Biochemist: The target is the DH domain of human Rho guanine nucleotide exchange factor 39: KRACTARELLETERRYQEQLGLVATYFLGILKAKGTLRPPERQALFGSWELIYGASQELLPYLEGGCWGQGLEGFCRHLELYNQFAANSERSQTTLQEQLKKNKGFRRFVRLQEGRPEFGGLQLQDLLPLPLQRLQQYENLVVALAENTGPNSPDHQQLTRAARLISETAQRVHTI

The starting design is an 80-residue minibinder: SNWGPGELEAFVERLEDAASQLDNNIALVQIEPERGTPAVKRAFRATRRQLRRLAKQLRRSDARPSQRDLRRLRRLIAAL

Co-folded model of the target and the binder:
Amino acid sequence: KRACTARELLETERRYQEQLGLVATYFLGILKAKGTLRPPERQALFGSWELIYGASQELLPYLEGGCWGQGLEGFCRHLELYNQFAANSERSQTTLQEQLKKNKGFRRFVRLQEGRPEFGGLQLQDLLPLPLQRLQQYENLVVALAENTGPNSPDHQQLTRAARLISETAQRVHTI
Amino acid sequence: SNWGPGELEAFVERLEDAASQLDNNIALVQIEPERGTPAVKRAFRATRRQLRRLAKQLRRSDARPSQRDLRRLRRLIAAL
């Protein structure tokens, strides 16, 4: 049970980080170099995306190394980024729709990036909610990992604390 | 030969799309130099310039490039 849950957490984190990186590269990175969006519109659209990507980049090596408790407890100092991302979600969706309607250059840009094979047919609007979806996945997986980790295991307390903090954040985000 | 209904506009749009994606790829090489050499970036710029020049020419003069030239340009765009 623990081994299966831990493997699922690792494999899904790899996919999540890959998707965060693709958006950071093919959307955010290019948009920072070009004037297609003004900085306030870019910031409204993506919110704390880059910081969330960085948090995943910090977490994954611990998961790769089997350091579940240490990695997940440390990851919890980044949970405020998920609160901030959720608080920005309506502004992000509004900005996306307005820019797709009113900005021909942005419309072309998004269509061209969405057409890259790395996205597998997903559209930007499908990708932007990923951090909120991931937070729910973290709650499911980390609670299960903590439940399947006995009290004599070295990382029991770290996982139990992480599960509590992640659940509190997911609950707060869900009620917004 | 004459363009069919909307064919010129569609072809010009494809040229502009290709040029725009090259512009995006140039930006990526600038951000992450491991994505391409200076020679690759120079080739992207040269190709982008050629695509933009043709698109402008087709719009201004309604010119009909030869069928050989059209096939060559379509292959170039498809390879991008």
């Amino acid at each position: 049970k623990r081994a299966c849950t831990a493997r699922e957490l690792l494999e899904t984190e790899r996919r999540y980080q890959e998707q965060l990186g693709l958006v950071a590269t093919y959307f955010l990175g290019i948009l920072k170099a070009k004037g297609t969006l003004r900085p306030p519109e870019r910031q409204a659209l993506f919110g704390s995306w880059e910081l969330i990507y960085g948090a995943s980049q910090e977490l994954l090596p611990y998961l790769e190394g089997g350091c579940w408790g240490q990695g997940l407890e440390g990851f919890c100092r980044h949970l405020e980024l998920y609160n901030q991302f959720a608080a920005n979600s309506e502004r992000s969706q509004t900005t996306l729709q307005e820019q797709l309607k009113k900005n021909k250059g942005f419309r072309r840009f998004v269509r061209l990036q969405e057409g890259r094979p790395e996205f597998g047919g997903l559209q930007l609007q499908d990708l932007l909610p990923l951090p909120l979806q991931r937070l729910q996945q973290y709650e499911n997986l980390v609670v299960a990992l903590a439940e399947n980790t006995g009290p004599n295991s070295p990382d029991h307390q770290q996982l139990t604390r992480a599960a509590r903090l992640i659940s509190e954040t997911a609950q707060r985000v869900h009620t917004i | 030969s004459n363009w069919g209904p909307g064919e010129l506009e569609a072809f010009v749009e494809r040229l502009e799309d290709a040029a725009s994606q090259l512009d995006n790829n140039i930006a990526l090489v600038q951000i992450e130099p491991e994505r391409g050499t200076p020679a690759v970036k120079r080739a992207f710029r040269a190709t982008r310039r050629q695509l933009r020049r043709l698109a402008k020419q087709l719009r201004r003069s309604d010119a009909r490039p030869s069928q050989r030239d059209l096939r060559r340009l379509r292959r170039l765009i498809a390879a991008l």

Where do they meet?

Structural biologist: The structures and binding outcomes here are all computed, with no experiment behind them. The target offers a largely nonpolar patch, T25, Y26, G29, I30, A33, F109 and L112, alongside polar Q113 and positively charged K34, R108, R111 and R116.

The binder lays its first helix across this site. Its E13 and D17 form salt bridges with target R108 and R111, E16 with R108, and D23 with K34. Binder Q21, N24 and N25 supply hydrogen bonds, while L28 and I31 rest on the patch.

Biochemist: Taking the binder mutations in turn, does it attach better after D17Y/L28V?

Structural biologist: No, it is predicted to attach far less well, so the start remains the working design. Binder D17 bridges target R108 and R111 and leans on L112, while binder L28 covers target T25, Y26 and I30. The mutant cannot be placed reliably. Losing the charge or shortening the leucine could each be responsible.

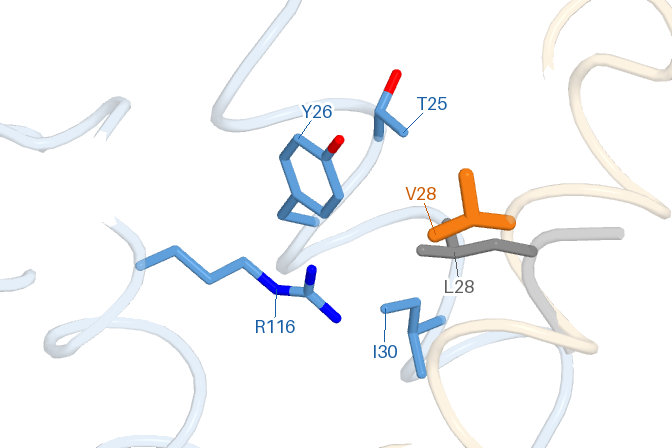
L28V, with the old side chain in gray, the new one in orange, and target T25, Y26, I30 and R116 in blue. Only one of the repeated predictions is pictured each time, with dashes for its possible hydrogen bonds; the discussion ignores those that don't recur across predictions.

Biochemist: Does I31L/E32Y leave affinity intact?

Structural biologist: Predicted affinity actually increases slightly, and this becomes the working design. Binder L31 lies against target G29, as the isoleucine does. In the following loop, binder E32 only grazes target T25, whereas Y32 settles against it. The broad ring plausibly buries more surface, though this pair alone cannot assign credit.

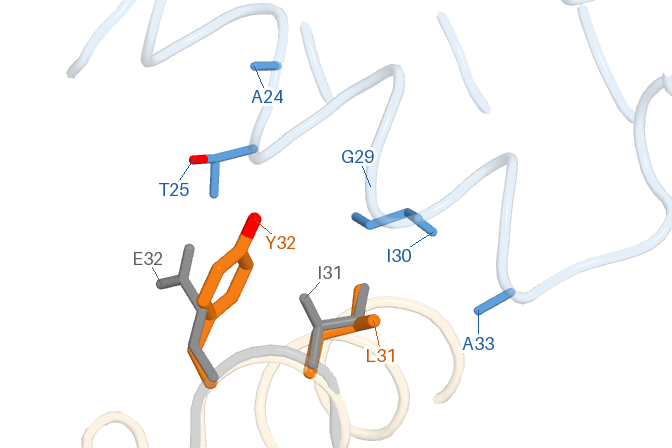
I31L/E32Y, with target A24, T25, G29, I30 and A33.

Biochemist: Does S20T/A27V reduce binding?

Structural biologist: No, modelled binding holds, but the mutant is not kept. Both larger side chains make firmer contacts from the first helix: T20 with target R108 and L112, and V27 with target I30 and K34. Binder Q21 also gains a hydrogen bond to target R116. The contacts do not explain the lack of benefit.

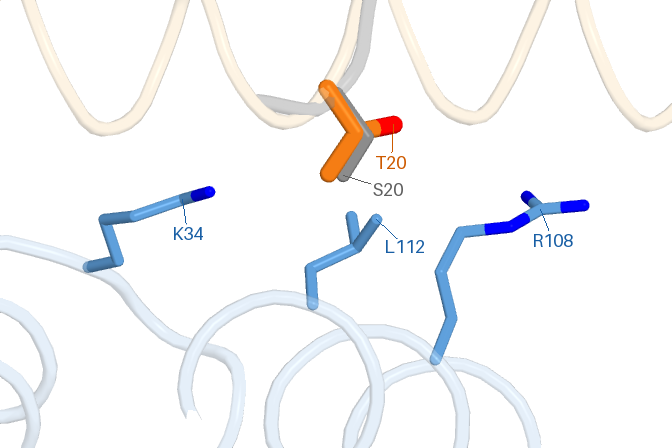
S20T, with target K34, R108 and L112.

Biochemist: Evaluate G4S/S61G: better binder, worse binder, or equivalent?

Structural biologist: Equivalent in the prediction, and set aside. Binder position 4 is in a loop and 61 in the second helix, and neither steadily contacts the target before or after. A hydrogen bond appears between binder Y32 and target T25, with no evident payoff.

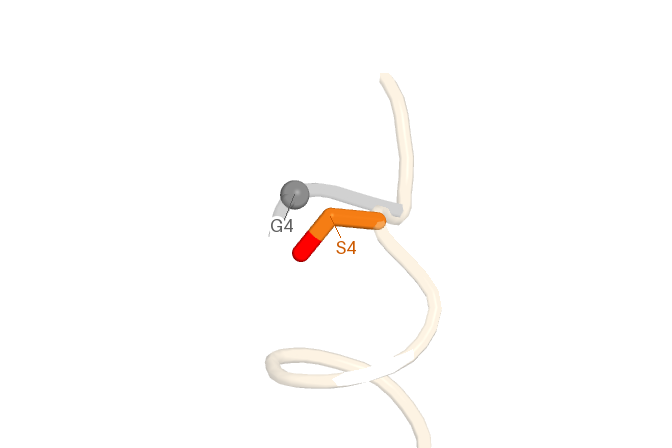
G4S, with no target residue close enough to be drawn.

Biochemist: Does the binder attach better after Q21L?

Structural biologist: No, it is expected to attach about as before, so Q21 stays. This glutamine lies against target L112 and hydrogen bonds to its backbone and to Q113. Leucine cannot make those bonds and only skims the surface. However, binder N24 gains a hydrogen bond to target Q113, and binder A27 closes onto target I30, which may compensate.

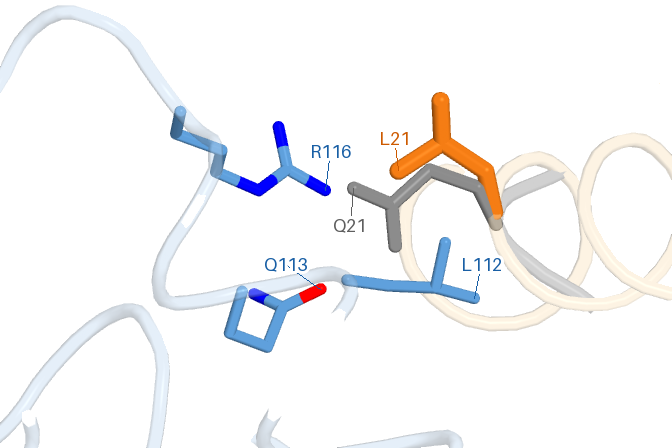
Q21L, with target L112, Q113 and R116.

Biochemist: Does E16L/A43R leave affinity intact?

Structural biologist: Yes, computed affinity is intact, though the pair is not adopted. Binder L16 gives up the salt bridge to target R108 for a glancing contact, and position 43, in the second helix, has no lasting contact either way. That bridge seems dispensable, perhaps because binder D17 already pairs with the same arginine.

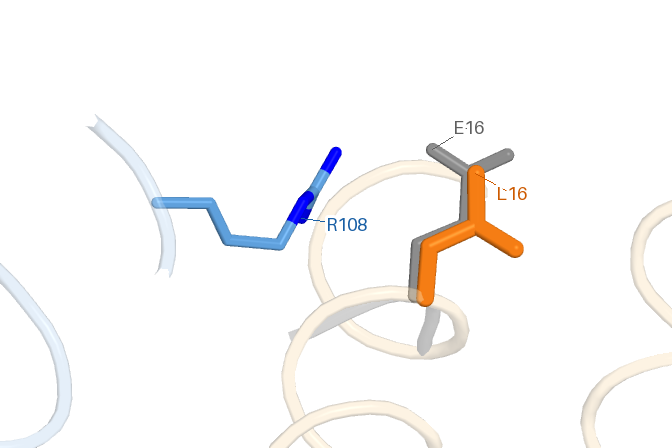
E16L, with target R108.

Biochemist: Does Q21V/N24F/L28S/R35L reduce binding?

Structural biologist: Yes, it greatly reduces predicted binding and is discarded. In the working design, binder N24 nestles against target I30 and F109 and hydrogen bonds to K34, while binder R35, in the loop, hydrogen bonds to target Y26. The mutations remove these polar groups and that of Q21, along with the nonpolar bulk of L28. With no dependable model of the complex, no single cause can be picked out.

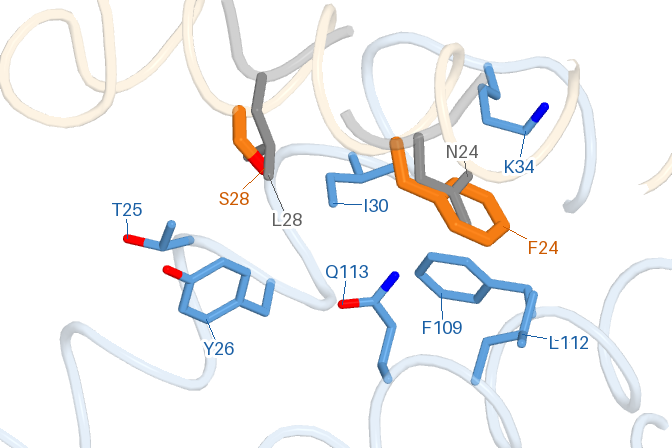
N24F/L28S, with target T25, Y26, I30, K34, F109, L112 and Q113.

Biochemist: Is E16L/N25E/D69E/L73A better, worse, or equivalent?

Structural biologist: Equivalent as modelled, so nothing carries forward. Binder E25 turns a hydrogen bond with target R116 into a salt bridge, but binder R35 now sits near that same positive charge. The binder also loses the E16 bridge, the Q21 hydrogen bonds and the contact of L28 with target T25, so gains and losses may cancel. Positions 69 and 73, in the third helix, stay out of the interface.

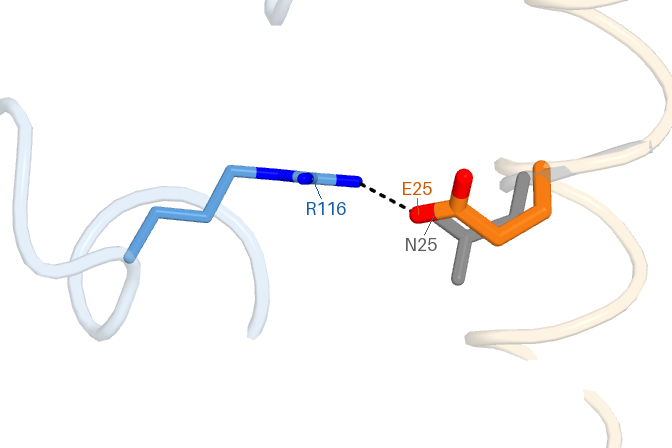
N25E, with target R116.

Biochemist: Does the binder attach better after Y32E?

Structural biologist: No, it is predicted to attach slightly less well, and Y32 stays. The restored glutamate hardly reaches target T25, and binder R35 loses its hydrogen bond to target Y26. This reversal isolates position 32: tyrosine is modestly preferred to glutamate, possibly because it seats the loop better against these uncharged residues.

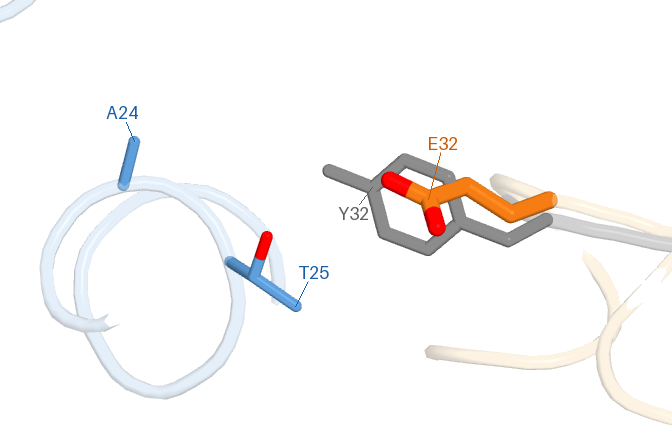
Y32E, with target A24 and T25.

Biochemist: Does S20T/D23E leave affinity intact?

Structural biologist: No, predicted affinity drops, and the pair is rejected. Binder T20 again presses against target R108 and L112, and the longer E23 keeps the bridge to target K34. Binder E16 loses its bridge to target R108, but that loss is tolerated elsewhere and other contacts form, so the contacts give no clear explanation. D23E is a suspect, since S20T/A27V is neutral, but it is not isolated.

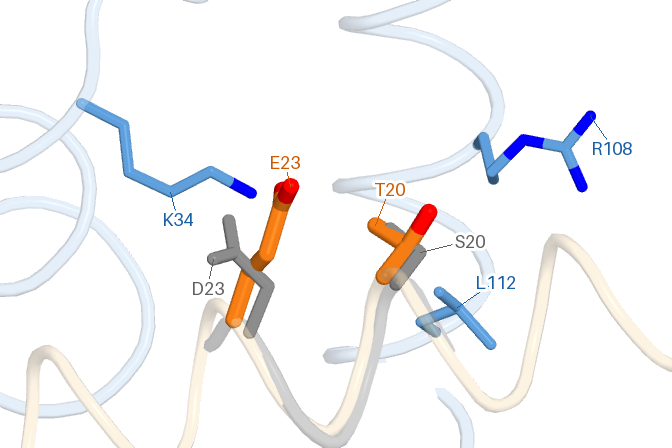
S20T/D23E, with target K34, R108 and L112.

Biochemist: Does A27V/L31M/D62K/L73A reduce binding?

Structural biologist: No, it slightly increases modelled binding, and all four enter the working design. Where binder A27 only brushes target I30 and A33, valine fits against both and K34. Binder M31 keeps the contact with target G29, while K62, in a loop, and A73 make no steady contact. Better filling at 27 is a plausible reason, although A27V brings no gain alongside S20T.

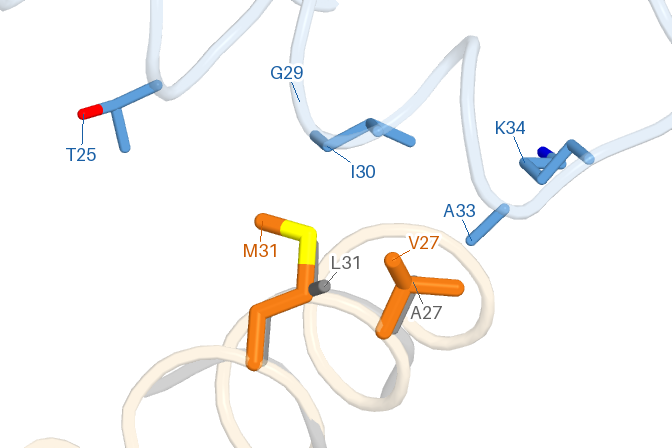
A27V/L31M, with target T25, G29, I30, A33 and K34.

Biochemist: Evaluate E16L/L70E: better, worse, or equivalent?

Structural biologist: A slightly better binder by prediction, and both mutations are kept. Binder L16 again surrenders the bridge to target R108, while binder E13, whose partners vary between models, shifts from target R111 to R108. Position 70, in the third helix, has no stable contact before or after. Earlier mutants containing E16L are neutral, so the source of the gain is unclear.

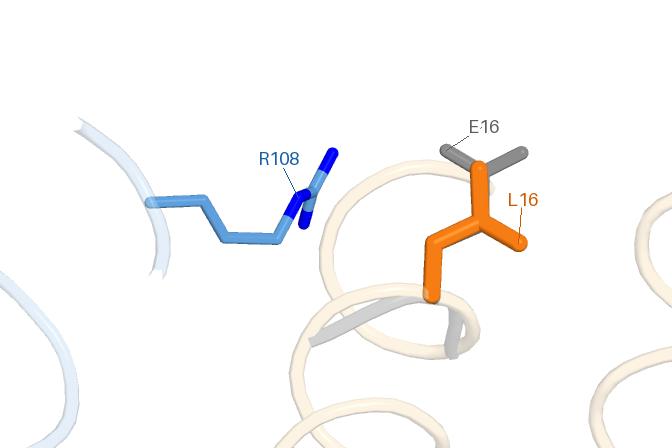
E16L, with target R108.

Biochemist: Does the binder attach better after Y32Q/R35N?

Structural biologist: No, computed attachment is about as before, and the working design stands. Binder Q32 scarcely meets target T25, and N35 lacks the arginine's hydrogen bond to target Y26. Binder E13 regains its bridge to target R111, which may offset this. The loop contacts appear optional, and neutral glutamine may suit position 32 better than charged glutamate.

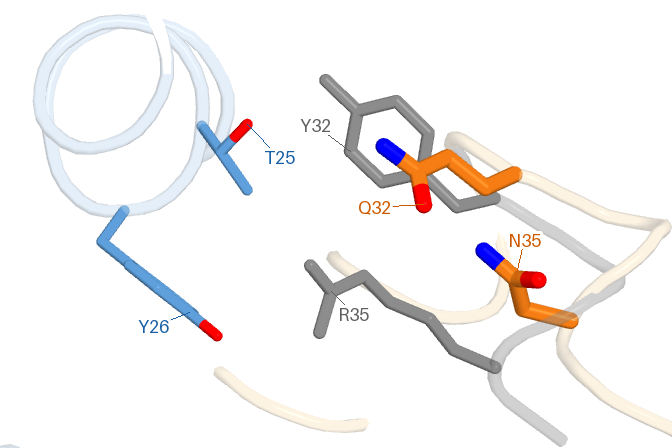
Y32Q/R35N, with target T25 and Y26.

Biochemist: Does Q21E/V27A leave affinity intact?

Structural biologist: No, expected affinity drops slightly, so neither is kept. Binder E21 still lies against target L112 but loses the hydrogen bonds to its backbone and to Q113, perhaps because glutamate lacks the amide's donor group. Binder A27 holds target I30 but no longer A33 or K34. The links from binder D23, N25 and L28 to target K34, R116 and T25, respectively, also go. Either mutation could be responsible.

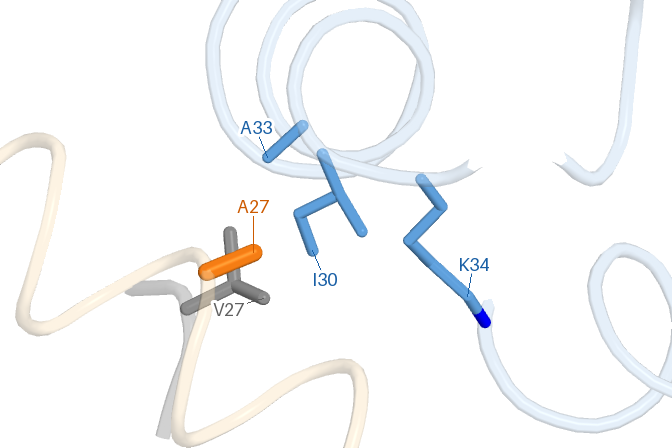
V27A, with target I30, A33 and K34.

Biochemist: Does M31N reduce binding?

Structural biologist: No, it slightly increases predicted binding and is adopted. Binder M31 simply rests on target G29, whereas asparagine hydrogen bonds to its backbone. Glycine has no side chain to shield that backbone, which probably suits a short amide. Binder Y32 also gains a hydrogen bond to target T25, while binder V27 lets go of target K34.

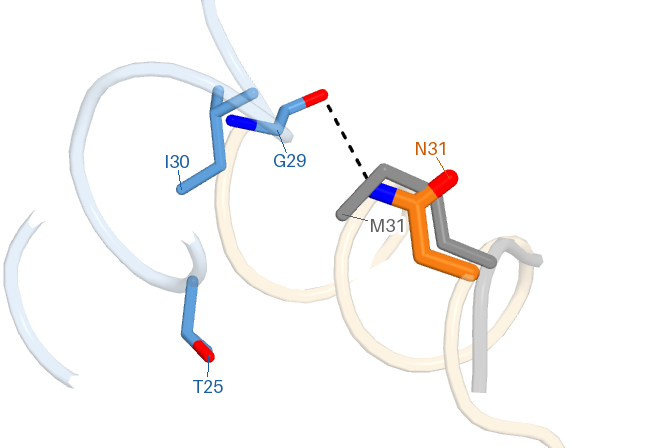
M31N, with target T25, G29 and I30.

Biochemist: Which design is best overall?

Structural biologist: This last working design, carrying E16L/A27V/I31N/E32Y/D62K/L70E/L73A. Its slight gains add up to a far better predicted binder than the start, with a confidently modelled interface. Its sequence is: SNWGPGELEAFVERLLDAASQLDNNIVLVQNYPERGTPAVKRAFRATRRQLRRLAKQLRRSKARPSQRDERRARRLIAAL

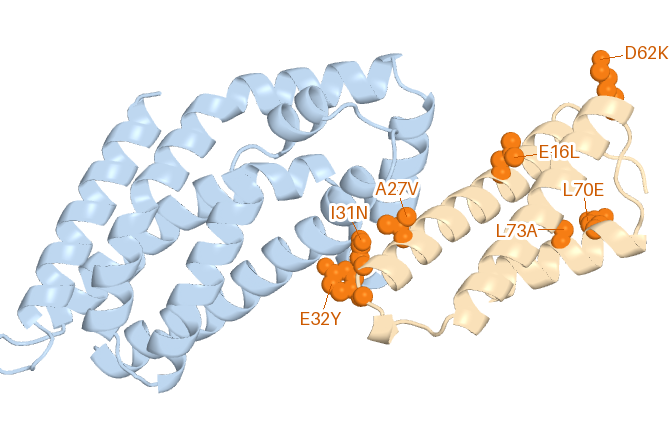
The whole final complex, with the target in pale blue, the binder in pale orange, and side chains that differ from the start as orange spheres.

Biochemist: What does this target want from a binder?

Structural biologist: The predictions favor a first helix that runs from acids through amides to nonpolar side chains. Acidic E13 and D17 meet target R108, with D17 also reaching R111. The amides Q21, N24 and N25 hydrogen bond to target L112 and Q113, K34, and R116, respectively. Nonpolar V27 and L28 cover the patch around target I30. Beyond them, single mutations modestly favor asparagine over methionine at binder 31, facing the backbone of target G29, and tyrosine over glutamate at binder 32, beside target T25.

The predictions argue most strongly against replacing binder D17 or N24 with an aromatic residue while shrinking L28, though those changes come only in combinations. They also disfavor S20T/D23E and, mildly, Q21E/V27A. Binder positions 16 and 21 tolerate leucine, and an extra contact or salt bridge does not by itself promise better predicted binding.